# Nanobody edits against a bacterial PIN domain nuclease

Target, a bacterial PIN domain nuclease: MKDKVFIDTNIFVYAFLKNKSNRIEFQKNKCARELLKNLSNNNINTISTQVCGEYYSALSKYKIPDKTIQQSLDSILEATKVQAITKNSIIKCLSLKNKYNYSYWDSLILSSALESGSSILYSEDMQNNQIINGHLTIKNPFYEILL

Starting nanobody and first reference (numbered sequentially, not by an antibody scheme): QVQLVESGGGPVEAGGSLRLSCAASGRTFGRLAMAWFRQAPGKEREFLSVLNRIFQETSIADSVKGRFTMSRDPAKITVYLQMNGLKPEDTAVYYCAAARLLSDSEPSIPEKYDDWGQGTQVTVSS

In silico complex, binder last:
């Protein structure tokens, strides 16, 4: 049985944006692409409606043509399970924020990851290897790049 | 199941041009790479180009770089292969293929592709 994982927004953003002139960003691009390839082949991949909006917004900020963004997002939607944010998502988000002291938006990612039944959350912005509620493990795929 | 339909093949004189198209229909879930291959008589399938649908990125084999260009229709799941400066050596059946997300080294491996079209014949006369 394939493990279910949750993928945070920046993974997709780094995988899309190839900046060969910035060594660190290019290393993150390669790392994110290899991670997405492995997950696509070996896992059940989950995102939330928050990730969809953040991805669109991030690529728009980088002046990627709107049609290109839409085609990319459509492909991500086809390849992933999408967790909707509901009233219960927000209630859980606030509880997680108080318990783990992350930002509201990071706590909403945590809420969605837990609701999806994921065992791993891939995220740059949260603490690598932290275990949430005893069963969701946060993995920062870029942890060693910045050491 | 994804159905892939190639079109645009046919006879062409050396030095001429053709544009192949591949339309995808049916259940396209998880088909994040679309590629062109060709197979000349008595030879193995040869990789030509691939499009990554998430990154909206194309790459092309060195053997046809500068002559062949892969592109896509922004409005639908259709990819194109523009072939310029055609030579008799380009005579082959041209196949469209689709796969899940691939690493940089995997696009040239036919066994990594889940779906294949029936092919379209390109015949280049001297």
């Amino acid at each position: 049985m394939k493990d279910k994982v949750f993928i945070d927004t920046n993974i997709f953003v780094y995988a899309f944006l190839k900046n060969k002139s910035n060594r660190i960003e290019f290393q993150k691009n390669k790392c994110a692409r290899e991670l997405l390839k492995n997950l696509s082949n070996n896992n059940i991949n989950t995102i939330s409606t928050q990730v969809c909006g953040e991805y669109y917004s991030a690529l728009s900020k980088y002046k990627i043509p709107d049609k290109t963004i839409q085609q990319s997002l459509d492909s991500i939607l086809e390849a992933t399970k999408v967790q909707a944010i509901t009233k219960n998502s927000i209630i859980k988000c606030l509880s997680l924020k108080n318990k783990y002291n992350y930002s509201y938006w990071d706590s909403l990612i945590l809420s969605s990851a837990l609701e999806s039944g994921s065992s791993i959350l891939y995220s740059e912005d949260m603490q690598n290897n932290q275990i949430i509620n005893g069963h969701l493990t946060i993995k920062n795929p870029f942890y060693e790049i910045l050491l | 199941q994804v159905q892939l339909v190639e079109s645009g093949g046919g006879p062409v004189e050396a030095g001429g041009s053709l544009r192949l198209s591949c339309a995808a229909s049916g259940r396209t879930f998880g088909r994040l790479a679309m590629a062109w291959f060709r197979q000349a008589p008595g030879k193995e399938r040869e990789f030509l180009s691939v499009l990554n649908r998430i990154f909206q990125e194309t790459s092309i084999a060195d053997s046809v770089k500068g002559r062949f260009t892969m592109s896509r229709d922004p409005a639908k799941i259709t990819v194109y292969l523009q072939m310029n400066g055609l030579k008799p050596e380009d005579t082959a059946v041209y196949y469209c293929a689709a796969a899940r997300l691939l690493s940089d080294s995997e696009p040239s491996i036919p066994e990594k592709y889940d779906d294949w079209g029936q092919g379209t014949q390109v015949t280049v006369s001297s």

All structures and outcomes here are computed predictions, not laboratory measurements.

1. Q: How does the nanobody fare with leucine in place of Arg53, in CDR2? A: It ranks better and becomes the reference. Position 53 loses its salt bridge to target Glu78 but keeps its backbone hydrogen bond to target Ser75. Binder Phe55 gains contact with target Phe16, and this hydrophobic packing may outweigh the lost charge pair.

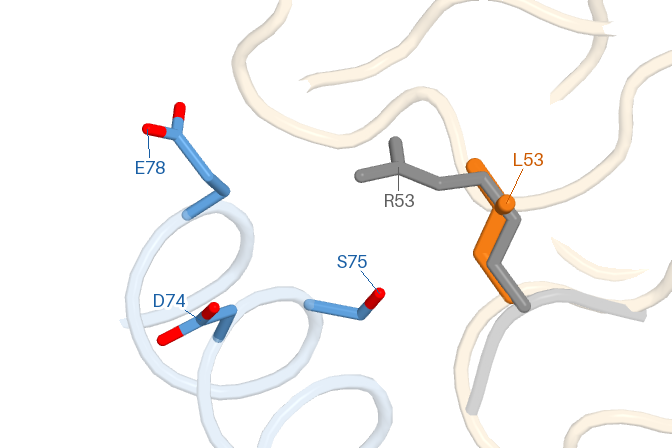
Leucine in place of Arg53 near target Asp74, Ser75 and Glu78, with the old side chain gray, the new one orange and target residues blue. Here and below, any dashes link polar atoms that lie close in one sampled model; the text goes by what most predictions agree on, which may be fewer bonds.

2. Q: What about isoleucine in place of Arg100 and phenylalanine in place of Ser103, in CDR3? A: The mutant ranks far worse and is dropped. Arg100 lies against target Asn41, near the like charge of target Lys2, and Ser103 meets target Lys37. The mutant cannot be placed reliably, and neither edit can be blamed alone.

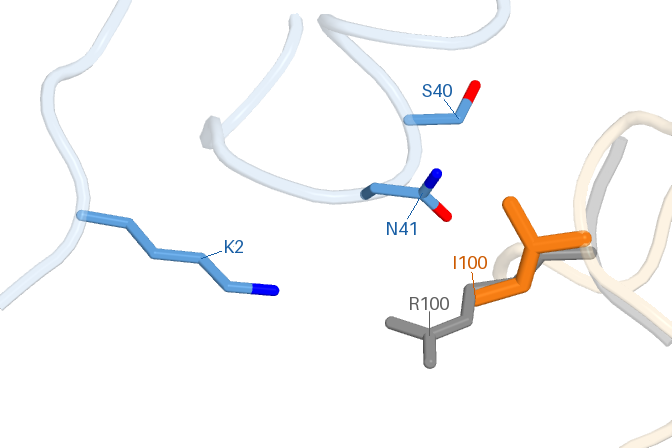
Isoleucine in place of Arg100, with target Lys2, Ser40 and Asn41.

3. Q: What follows from threonine in place of Leu53 and leucine in place of Gln56, in CDR2? A: The reference stays, as this pair ranks far worse. Before the edits, the Leu53 backbone bonds to target Ser75, and Gln56 rests on target Thr68 and Gln71. No dependable binding arrangement emerges afterward to explain the drop.

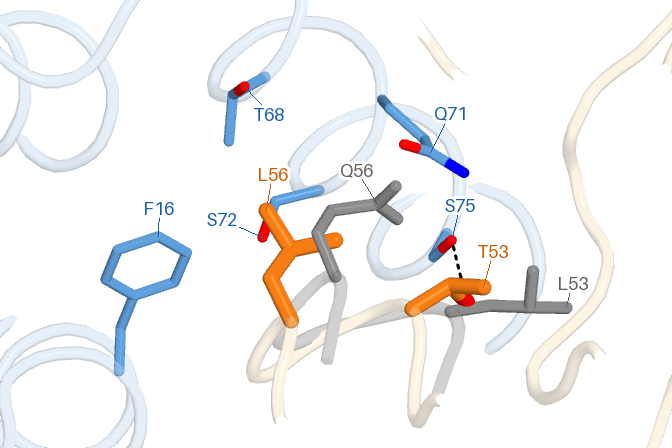
Threonine in place of Leu53 and leucine in place of Gln56, with target Thr68, Gln71 and Ser75.

4. Q: How do proline in place of Phe29, in CDR1, and tryptophan in place of Leu53 fare? A: They rank far worse and are discarded. Phe29 lies across target Glu78 and Ala79, while the mutant's placement is uncertain. Proline may distort the loop, or tryptophan may crowd target Ser75.

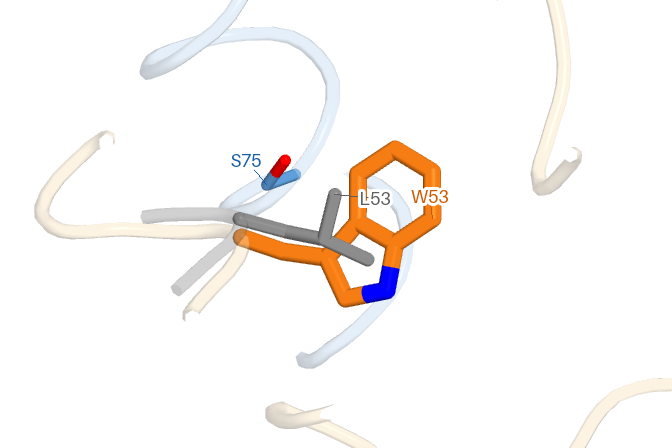
Tryptophan in place of Leu53, with target Ser75.

5. Q: What about aspartate in place of Asn52 and threonine in place of Phe55, in CDR2? A: This mutant ranks better, and both edits carry forward. Asn52 has no stable partner, whereas Asp52 forms a salt bridge with target Arg33. Thr55 keeps target Phe16 but gives up the ring's contacts with target Ala15, Arg33 and Leu36. Binder Glu57 loses its bridges to target Lys18 and Arg33, while CDR1 gains hydrogen bonds to the backbone of target Glu78 and Ala79. The new charge pair plausibly helps, though the edits come together.

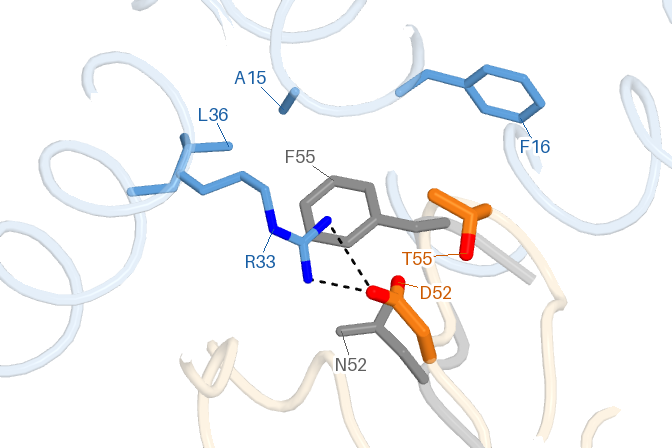
Aspartate in place of Asn52 and threonine in place of Phe55, with target Phe16 and Arg33.

6. Q: What happens with aspartate in place of Ile54, in CDR2, and phenylalanine in place of Leu102, in CDR3? A: The pair ranks far worse and is dropped. Ile54 sits against target Ala15 and Phe16, and Leu102 only grazes target Arg33. The mutant has no trustworthy placement, but burying a charge in that hydrophobic patch is a plausible cost.

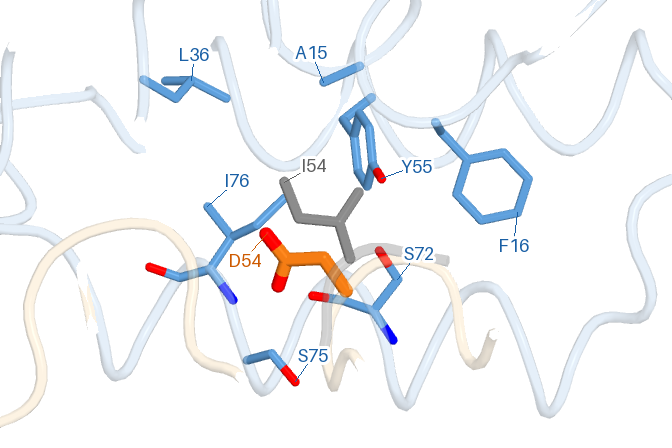
Aspartate in place of Ile54, overlaid on the reference's pose, with target Ala15 and Phe16.

7. Q: How do valine in place of Ile54 and asparagine in place of Arg100 compare? A: They rank worse, so the reference stands. Val54 retains target Ala15, Phe16 and Ser72 as partners. Asn100 still bonds to target Asn41 and adds a bond to the backbone of target Lys37. These contacts do not explain the decline, though valine may fill its patch less well.

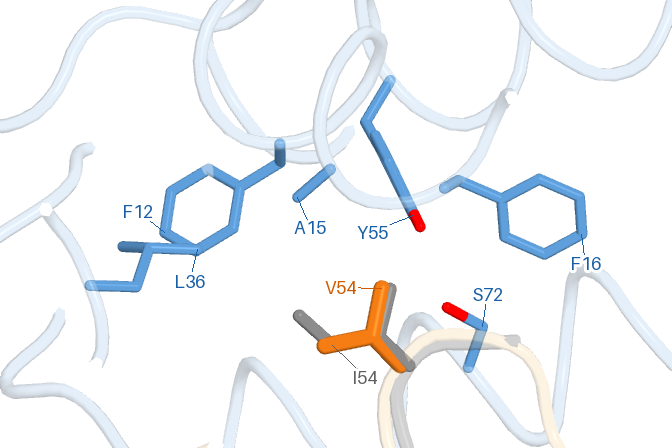
Valine in place of Ile54, with target Ala15, Phe16 and Ser72.

8. Q: What does leucine in place of Gln56 do alone? A: It ranks about the same and is not adopted. Leucine keeps the packing against target Thr68, Gln71 and Ser72 but loses the hydrogen bond to target Ser75. That bond seems dispensable, and suspicion in mutant 3 shifts toward Thr53, although the reference differs.

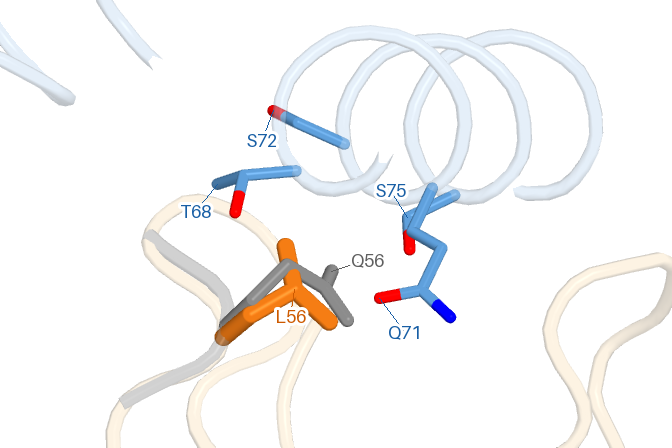
Leucine in place of Gln56, with target Thr68, Gln71, Ser72 and Ser75.

9. Q: What about histidine in place of Leu101 and aspartate in place of Ser103, in CDR3? A: Ranking far worse, the mutant is set aside. Leu101 touches target Arg33 and Leu36, and histidine trades the latter for target Lys37. Asp103 loses serine's slight contact with that lysine, and CDR1 loses contacts with target Glu78, Ala79 and Lys81. Poorer hydrophobic packing may contribute.

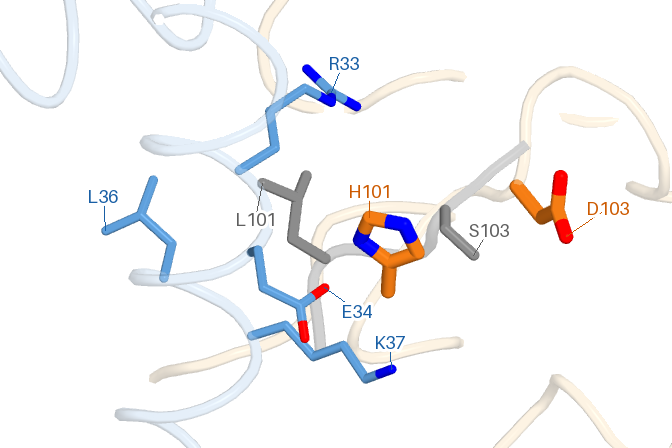
Histidine in place of Leu101 and aspartate in place of Ser103, with target Arg33, Leu36 and Lys37.

10. Q: How do leucine in place of Gly30 and tyrosine in place of Arg31 fare in CDR1? A: They rank worse and are not kept. Leu30 meets target Leu36, Ser40 and Ala79 but lacks glycine's backbone bond to that alanine. Tyr31 finds no lasting partner. Binder Thr28 and Phe29 lose their hold on target Glu78, Thr80 and Lys81, suggesting that added bulk shifts the loop.

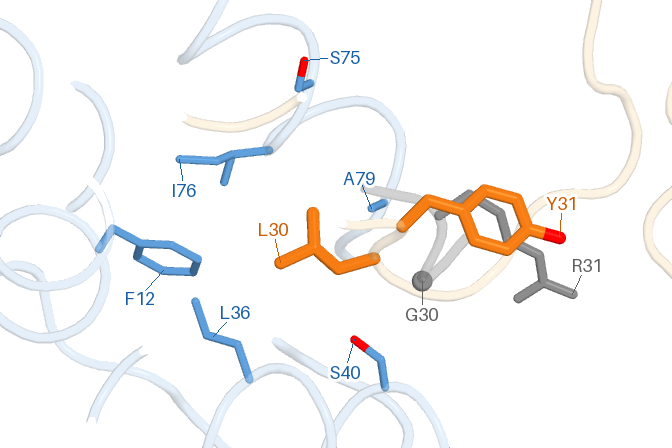
Leucine in place of Gly30 and tyrosine in place of Arg31, with target Leu36, Ser40 and Ala79.

11. Q: What does tryptophan in place of Asp104 do in CDR3? A: It ranks far worse, so aspartate stays. A salt bridge with target Lys18 becomes simple packing. The large, neutral ring probably suits this lysine less well than a small acid does.

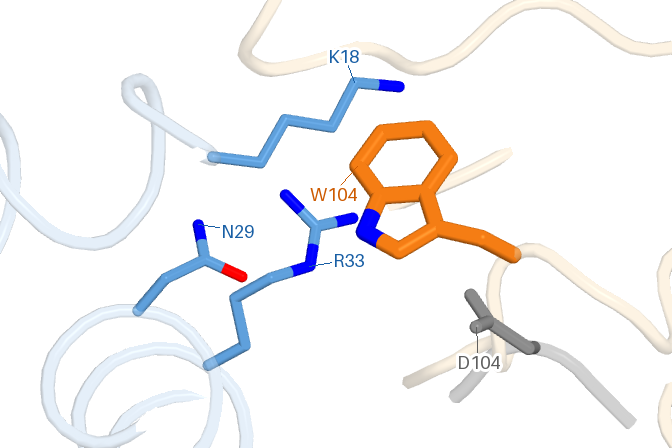
Tryptophan in place of Asp104, with target Lys18, Asn29 and Arg33.

12. Q: What follows from histidine in place of Asp52 and tryptophan in place of Leu53? A: The mutant ranks far worse and is discarded. It removes the acid paired with target Arg33 and adds bulk near target Ser75. With no reliable complex predicted, either edit could be responsible.

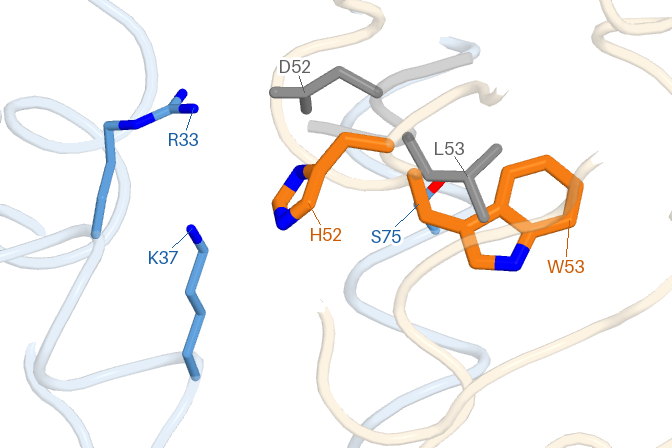
Histidine in place of Asp52 and tryptophan in place of Leu53, with target Arg33, Lys37 and Ser75.

13. Q: How does glycine in place of Arg100 fare? A: It ranks better, giving a new reference. Arginine touches target Ser40 and hydrogen-bonds to target Asn41, whereas glycine merely brushes the serine. The contacts do not explain the gain; less bulk or less positive charge may suit the loop.

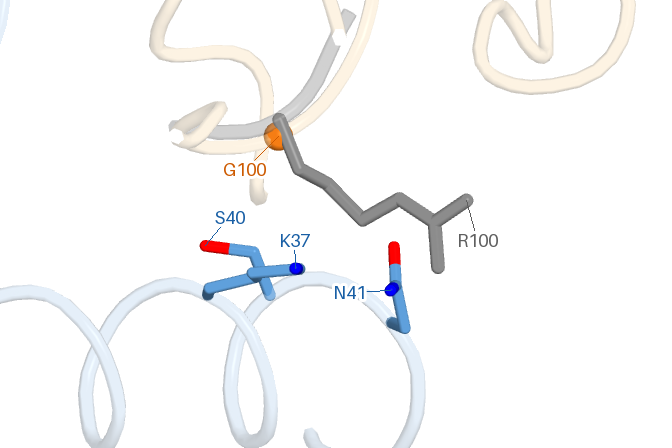
Glycine in place of Arg100, with target Lys37, Ser40 and Asn41.

14. Q: What about threonine in place of Ala33, in CDR1, and glutamate in place of Lys112, in CDR3? A: Together they rank better and carry forward. Neither old residue contacts the target consistently, nor does Thr33, but Glu112 forms a salt bridge with target Lys37. CDR1 gains contacts with target Leu36 and Ile44, and binder Arg31 takes over from Gly30 in bonding to target Ser40. The charge reversal is an appealing explanation, but Thr33 may help indirectly.

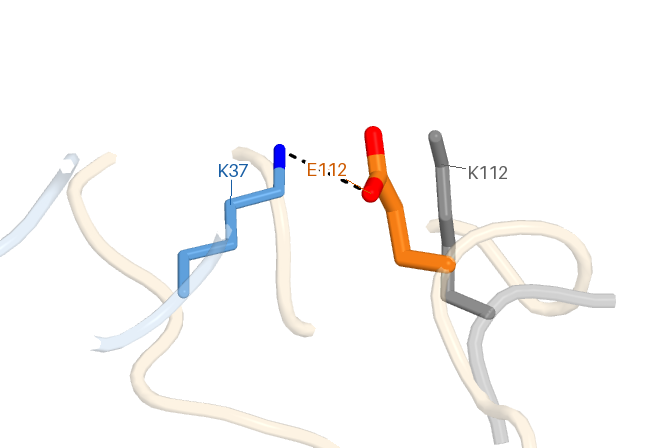
Glutamate in place of Lys112, with target Lys37.

15. Q: What does asparagine in place of Asp52 do? A: This reversion ranks far worse, and aspartate remains. The salt bridge with target Arg33 fades to a faint touch. Binder Leu102 loses its backbone bond to that arginine, and binder Ile54 leaves target Ala15. A bridge from binder Asp104 to target Lys18 does not compensate. Since asparagine and aspartate are similar in size, the charge appears to matter.

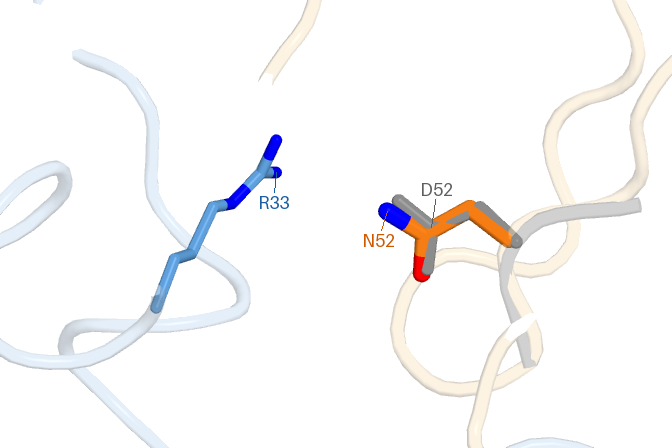
Asparagine in place of Asp52, with target Arg33.

16. Q: How does arginine in place of Ser103 compare? A: It ranks worse and is dropped. Serine hydrogen-bonds to target Arg33, while arginine pairs with target Glu34 but approaches the positive target Lys37. Binder Leu102 also loses contacts with target Arg33 and Lys37. Repulsion and a disturbed loop may outweigh the new salt bridge.

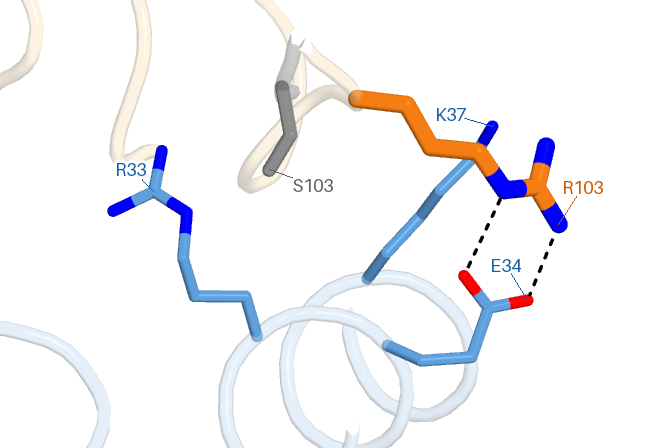
Arginine in place of Ser103, with target Arg33, Glu34 and Lys37.

17. Q: What happens with arginine in place of Leu101? A: The mutant ranks far worse, leaving the reference unchanged. Leucine nestles against target Arg33 and Leu36, whereas the mutant cannot be positioned with confidence. A positive charge probably fits poorly beside a hydrophobic residue and another arginine.

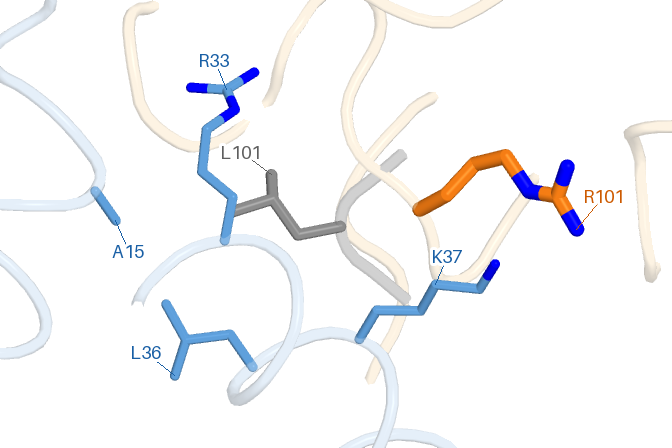
Arginine in place of Leu101, with target Arg33, Leu36 and Lys37.

The best design is mutant 14, which ranks far better than the start and has a confidently predicted interface. It carries Thr33, Asp52, Leu53, Thr55, Gly100 and Glu112.

Final sequence: QVQLVESGGGPVEAGGSLRLSCAASGRTFGRLTMAWFRQAPGKEREFLSVLDLITQETSIADSVKGRFTMSRDPAKITVYLQMNGLKPEDTAVYYCAAAGLLSDSEPSIPEEYDDWGQGTQVTVSS

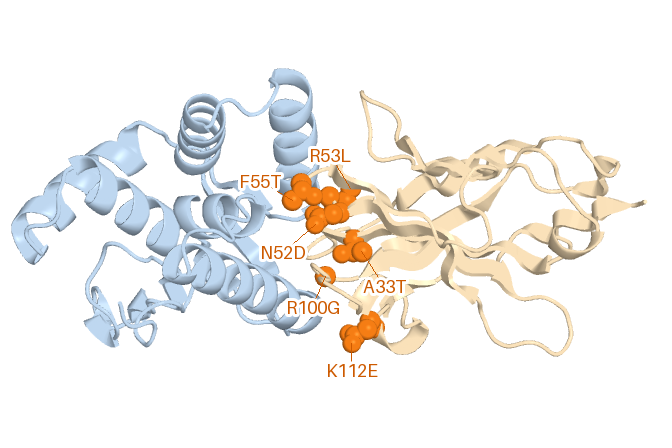
The final complex, with the target pale blue, the binder pale orange and side chains that differ from the start as orange spheres.

The predictions favor binder acids facing the target's basic residues. The clearest case is Asp52 against target Arg33. Glu106 and Glu112 both pair with target Lys37, and aspartate is preferred to tryptophan at 104, near target Lys18.

They also favor aliphatic side chains on the hydrophobic surface, with Ile54 on target Ala15, Phe16 and Ile76, and Leu101 on target Leu36. Leucine is the best residue tried at binder position 53, while 56 accepts glutamine or leucine. Small residues suit 100 and 103, and the best design keeps Thr28, Phe29 and Gly30 along target Glu78 to Lys81.

The predictions argue against neutralizing binder Asp52 or putting arginine at 100, 101 or 103. Paired edits also suggest, less firmly, avoiding charge at 54, tryptophan at 53, and proline or added bulk at 29 to 31.